# Nanobody mutations against a Veillonella LSM domain-containing protein

The target was an LSM domain-containing protein from Veillonella.

Target sequence: MTEEELYNRYHEIQSTYVEVRFIDGESLIGKLDSFVSGVNNEPDEASIYVGCYELFASEISEIVEIS

Starting nanobody, numbered sequentially: QVQLVESGGGLVQAGGSLRLSCAASGRTSDIYVYGWFRQAPGKEREIVGAIFSDRRMKYYADSVRGRVTISRDYAQNTVYLQMNSLKPEDTAVYYCAAGSEETRPDYSFFAKMNYWGQGTQVTVSS

Modelled complex:
Amino acid sequence: MTEEELYNRYHEIQSTYVEVRFIDGESLIGKLDSFVSGVNNEPDEASIYVGCYELFASEISEIVEIS
Amino acid sequence: QVQLVESGGGLVQAGGSLRLSCAASGRTSDIYVYGWFRQAPGKEREIVGAIFSDRRMKYYADSVRGRVTISRDYAQNTVYLQMNSLKPEDTAVYYCAAGSEETRPDYSFFAKMNYWGQGTQVTVSS
């Protein structure tokens, strides 16, 4: 995902829990926490937190809500 | 075989900052994760955070999130732990650790650490 796509998706989600699908075909299930913009995360790109994991926009292909 | 050497520990006042370094050498091509752990006197060793090599992602324990940053210099094969807003309860021996692909679990997001450094003492005074 781009930063804009990740930002928009993060703000669409209403569920507490998500499955984050990576571009490599793996996934991670956990509690969606926060979004960090690229300018606030330099030299790293924009990211989201799922549990204690920081996941970077370029690694993410899709985010699926879990009820 | 992988060797890890920590440096940068010392005495710092509460509210201060400190940067730890972990120089990695040997067969580092098989390492999928580097982690920082700490152990205070009389307590169990705990994870501080980790940085993954095979997919860009990081892990930070709740007790340190927002105060620490893990980064990596690929040219020098060095992993850093930047610690800010230090508190007396951050006083511990800090260990660098690395996990190899050979021991990586299929479905686990846990890092399993095969290699450990000697540790570096961090002391935060009030």

All structures and binding effects described here were computed, not measured in a laboratory.

## Round 1: K58L and Y59L

In the binder's CDR2, Lys58 formed a salt bridge with target Asp44, shared a backbone hydrogen bond with Glu54 and lay against Phe56. Tyr59 packed against target Cys52 and Tyr53. Changing both to leucine caused a large predicted loss relative to the starting design, which remained the reference. No reliable pose emerged, and either mutation could have been responsible.

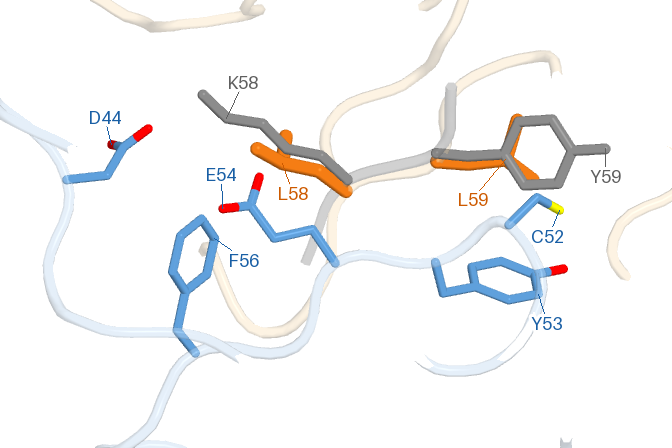
K58L and Y59L, with old side chains in gray, new ones in orange and target Asp44, Cys52, Tyr53, Glu54 and Phe56 in blue. Only one of the repeated predictions is pictured each time, with dashes for its possible hydrogen bonds; the discussion ignores those that don't recur across predictions.

## Round 2: F109W

Phe109 in CDR3 rested against target Tyr53. With tryptophan there, computed binding was essentially unchanged, and the reference stood. The larger ring kept the same contact, apparently adding nothing useful.

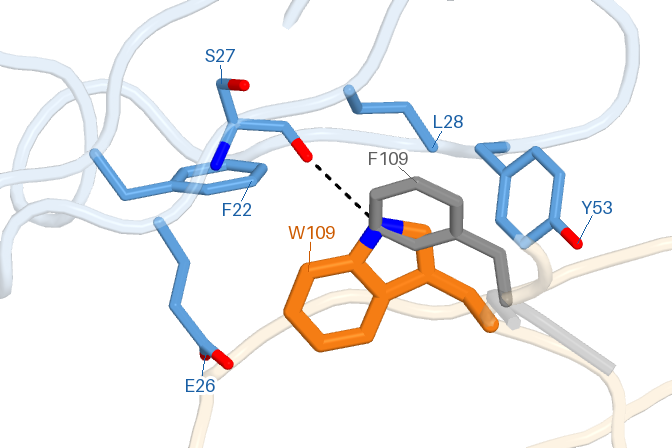
F109W with target Phe22, Glu26, Ser27, Leu28 and Tyr53.

## Round 3: Y59S

Tyr59, the binder's contact with target Cys52 and Tyr53, became serine. Predicted binding was much weaker, and the mutation was dropped. The complex could not be modelled with confidence, suggesting that the tyrosine ring supplied important packing.

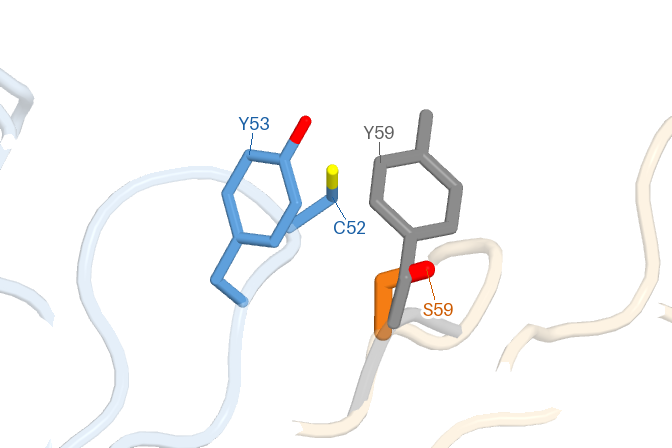
Y59S with target Cys52 and Tyr53.

## Round 4: F52M and F109M

Phe52 in CDR2 and Phe109 both touched target Tyr53. Replacing them with methionine gave a poorer predicted binder, which was set aside. Neither methionine held a steady contact, although binder Met57 now reached target Phe22, and binder Arg104 met Leu28 and the Ser27 backbone. These contacts apparently did not make up for losing both rings.

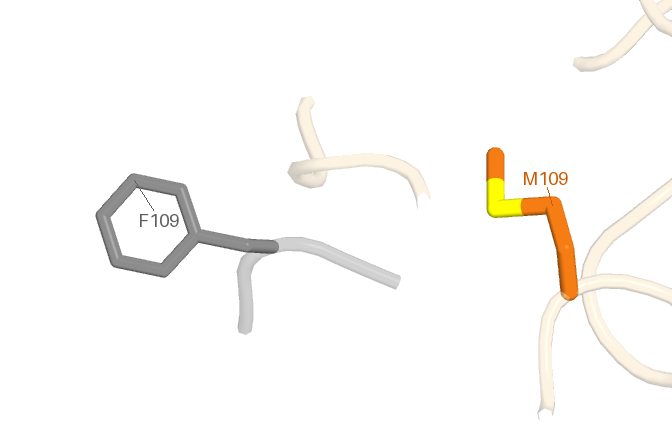
F109M, with the old binder laid onto the new pose.

## Round 5: R56T

Arg56 in CDR2 formed salt bridges with target Glu45 and Glu59, hydrogen-bonded to Ser58, and also met Glu59 through packing and a backbone hydrogen bond. Threonine brought computed binding down and was not retained. It only grazed target Phe56 and Glu59, and binder Phe109 lost contact with Tyr53. A short, neutral side chain probably could not serve this acidic patch.

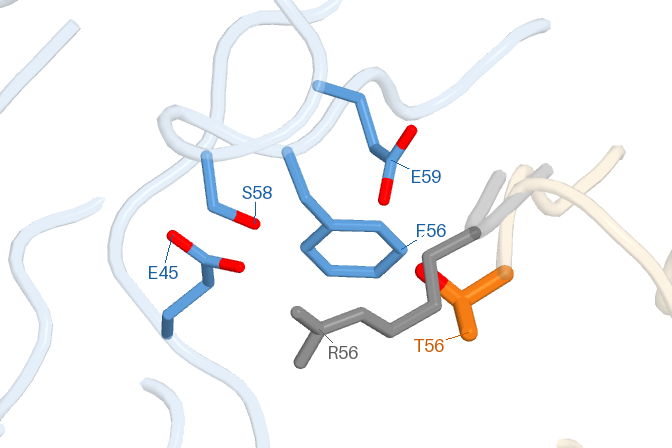
R56T with target Glu45, Phe56, Ser58 and Glu59.

## Round 6: Y59R

Arginine replaced Tyr59, which lay against target Cys52 and Tyr53. The predicted effect was strongly negative, leaving the reference in place. Arg59 touched the same residues, so the contacts alone did not explain the loss. A flexible, charged chain may have fitted less well than a flat ring.

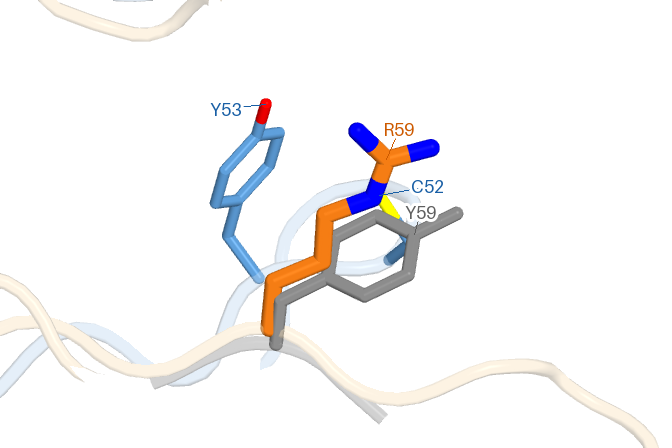
Y59R with target Cys52 and Tyr53.

## Round 7: D106F

Asp106 in CDR3, which had no consistent target contact, became phenylalanine. The result was a predicted gain, and this variant became the reference. Phe106 also lacked a steady contact. Removing a negative charge near an acidic target, or altering the loop's shape, might have helped indirectly.

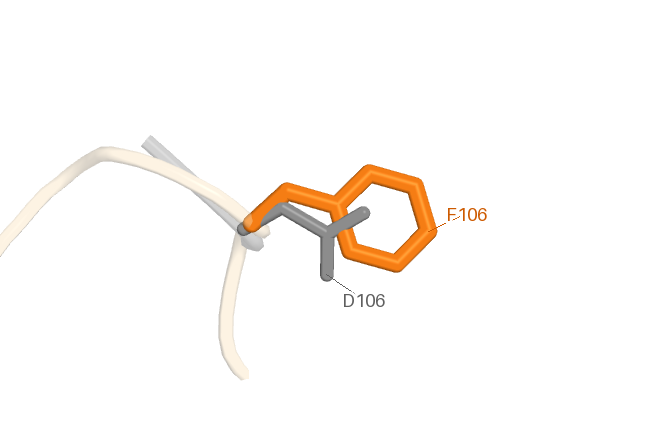
D106F, with no target residue close enough to be drawn.

## Round 8: R55G and R56Y

Arg55 in CDR2 packed against target Phe22 and Glu59 and formed salt bridges with Asp24 and Glu26. Arg56 paired with target Glu45 and also contacted Phe56 and Glu59. With glycine and tyrosine in their places, computed binding fell sharply, and the pair was discarded. No dependable pose was found, plausibly because two positive charges facing acidic residues had gone together.

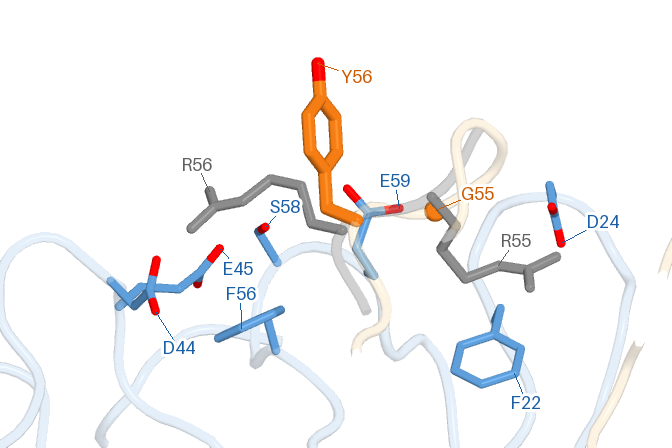
R55G and R56Y with target Phe22, Asp24, Asp44, Glu45, Phe56, Ser58 and Glu59.

## Round 9: D54V and E101Q

Neither Asp54 in CDR2 nor Glu101 in CDR3 touched the target consistently. Changing them to valine and glutamine produced a better predicted binder, and both mutations joined D106F in the reference. Neither new residue made a steady contact. Reduced charge repulsion was a possible cause, but the two contributions could not be separated.

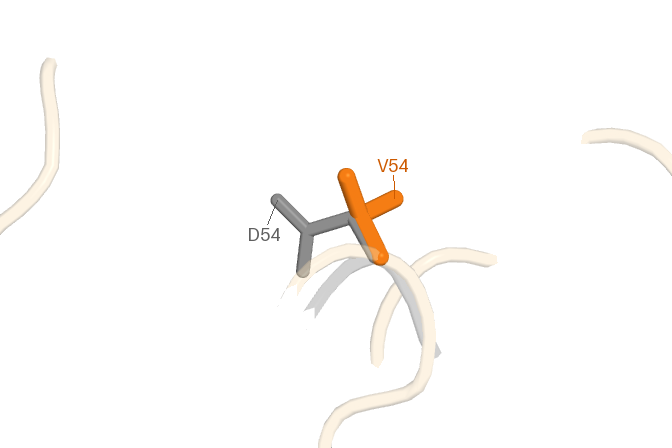
D54V, with no target residue close enough to be drawn.

## Round 10: F109E

Phe109, by now only brushing target Tyr53, became glutamate. Predicted binding stayed about level, and the reference was kept. Glu109 had no stable contact. The position appeared peripheral, and added negative charge evidently was not penalized everywhere.

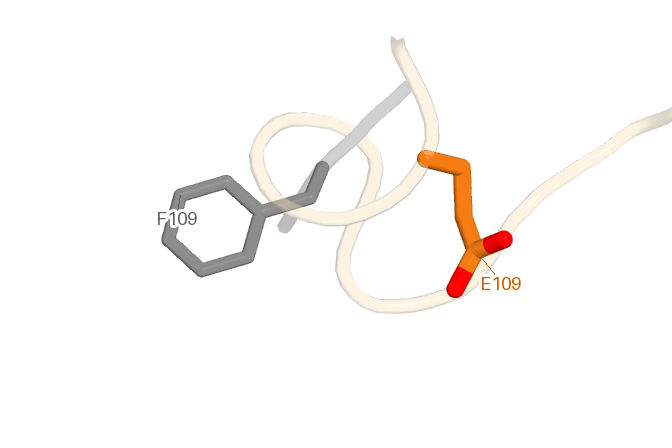
F109E, with the old binder laid onto the new pose.

## Round 11: R55H and Y59F

Histidine replaced Arg55, the partner of target Phe22, Asp24, Glu26 and Glu59, while phenylalanine replaced Tyr59 beside target Cys52 and Tyr53. This gave a predicted loss and was not carried forward.

His55 packed against target Phe22, Asp24 and Glu59 and hydrogen-bonded to the latter two, but formed no salt bridges. Phe59 kept the tyrosine's contacts, and binder Phe106 reached target Leu28. Binder Arg56 traded its Asp44 salt bridge and earlier Glu59 contacts for a Glu59 salt bridge and a Ser58 hydrogen bond. The missing charge at position 55 was a likely cause, though Y59F could have contributed.

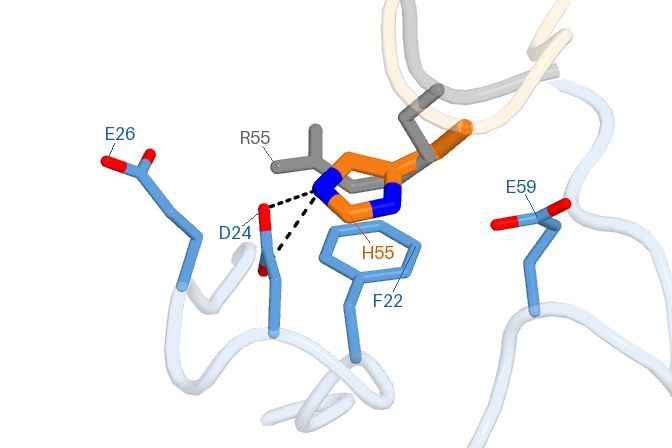
R55H with target Phe22, Asp24, Glu26 and Glu59.

## Round 12: R55F and Y59F

Arg55, bridging target Asp24 and Glu26, and Tyr59, against target Cys52 and Tyr53, both became phenylalanine. This much poorer predicted binder did not replace the reference. Phe55 packed against target Phe22, Asp24 and Glu59 without polar bonds, and Phe59 preserved its packing. Binder Phe106 again reached Leu28, while Arg56 lost its backbone hydrogen bond to target Glu59. With Y59F common to both rounds, histidine's milder loss suggested that hydrogen bonds partly substituted for charge.

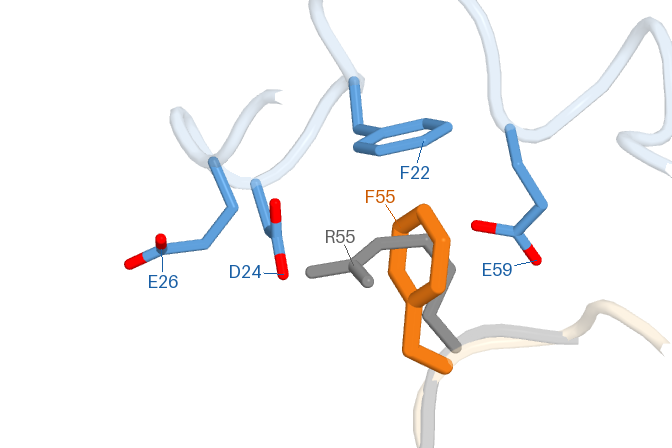
R55F with target Phe22, Asp24, Glu26 and Glu59.

## Round 13: R55E

Glutamate reversed the charge of Arg55, which had paired with target Asp24 and Glu26. Computed binding went down steeply, and the reference held. Glu55 merely skimmed target Phe56 and Glu59, and binder Arg56 lost its Asp44 salt bridge, Phe56 packing and backbone hydrogen bond to Glu59. Repulsion from the acidic patch probably displaced the loop.

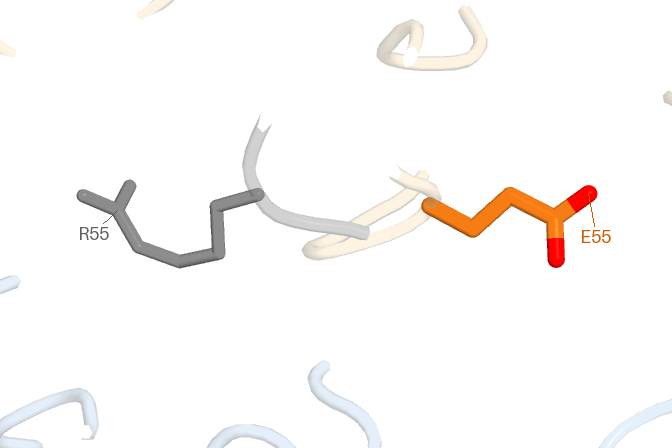
R55E, with the old binder laid onto the new pose.

## Round 14: M57P

Met57 in CDR2 packed against target Tyr53 and Leu55. Proline had a strongly negative predicted effect and was rejected. The pose was too uncertain to read. Proline may have both removed hydrophobic packing and distorted the backbone next to Lys58, which hydrogen-bonded to the target's strand.

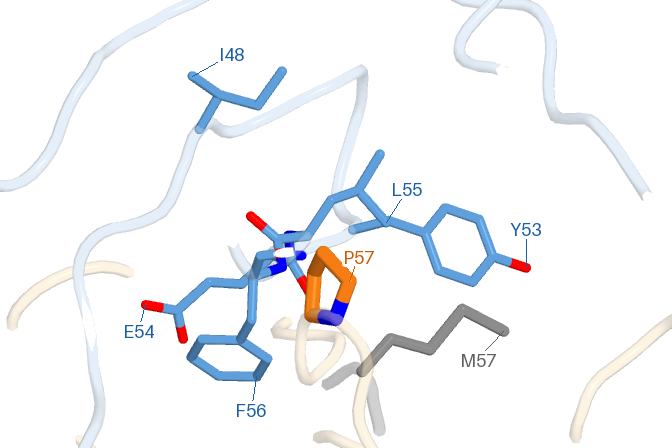
M57P laid onto the earlier pose, with target Ile48, Tyr53, Glu54, Leu55 and Phe56.

## Round 15: R55S and Y59V

Serine replaced Arg55 at target Phe22, Asp24, Glu26 and Glu59, and valine replaced Tyr59 at target Cys52 and Tyr53. Predicted binding was far weaker, and neither mutation was kept. No trustworthy pose remained, consistent with the sensitivity of both positions in earlier rounds.

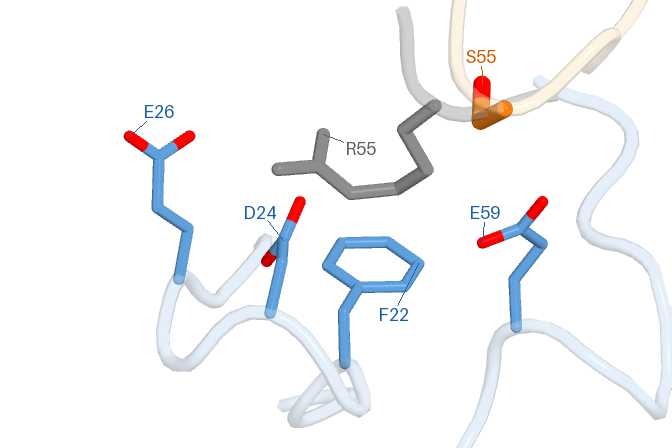
R55S laid onto the earlier pose, with target Phe22, Asp24, Glu26 and Glu59.

## Round 16: K58I

Lys58, in contact with target Asp44, Glu54 and Phe56, became isoleucine. A large predicted loss followed, so lysine stayed. Ile58 retained the Glu54 backbone hydrogen bond and Phe56 packing but could not pair with Asp44, and binder Arg55 lost its salt bridge to Glu26. The lysine's charge therefore seemed important, although isoleucine's branched shape may also have mattered.

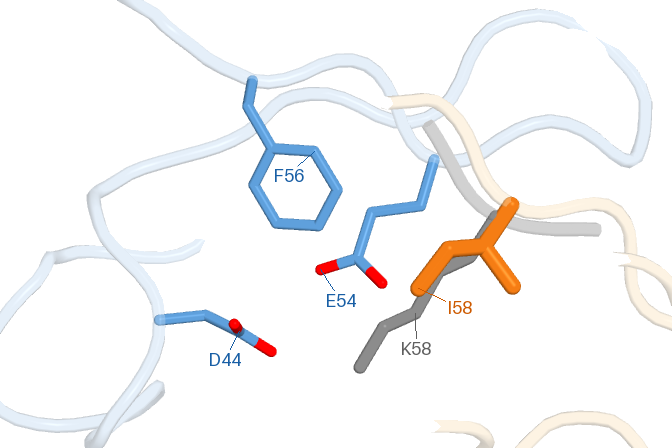
K58I with target Asp44, Glu54 and Phe56.

## Final design and what the target favors

The best design was the round 9 reference, carrying D54V, E101Q and D106F. It had a confidently modelled interface and was a much better predicted binder than the start.

Final sequence: QVQLVESGGGLVQAGGSLRLSCAASGRTSDIYVYGWFRQAPGKEREIVGAIFSVRRMKYYADSVRGRVTISRDYAQNTVYLQMNSLKPEDTAVYYCAAGSQETRPFYSFFAKMNYWGQGTQVTVSS

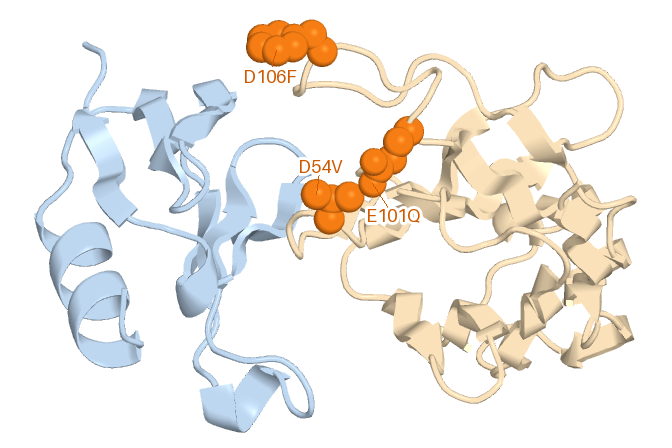
The final complex, with the target in pale blue, the binder in pale orange and the mutated side chains as orange spheres.

The predictions favored an interface carried by binder positions 55 to 59. Positive side chains suited the acidic patches: Arg55 at target Asp24 and Glu26, Arg56 at Asp44, Glu45 and Glu59, and Lys58 at Asp44. Hydrophobic Met57 and aromatic Tyr59 covered target Tyr53 and its neighbors, while the backbones of binder Lys58 and Tyr60 bonded to target Glu54 and Cys52. Binder Phe52 at Tyr53, Arg65 at Asp33, and Arg104 and Tyr107 at Glu26 added contacts whose individual value was untested.

The predictions disfavored losing the positive charges, proline at position 57, and small or charged replacements for Tyr59, whereas position 109 tolerated both tryptophan and glutamate. The predicted gains came from leaving the CDR2 contacts intact and replacing acidic binder residues that made no steady contact with the target.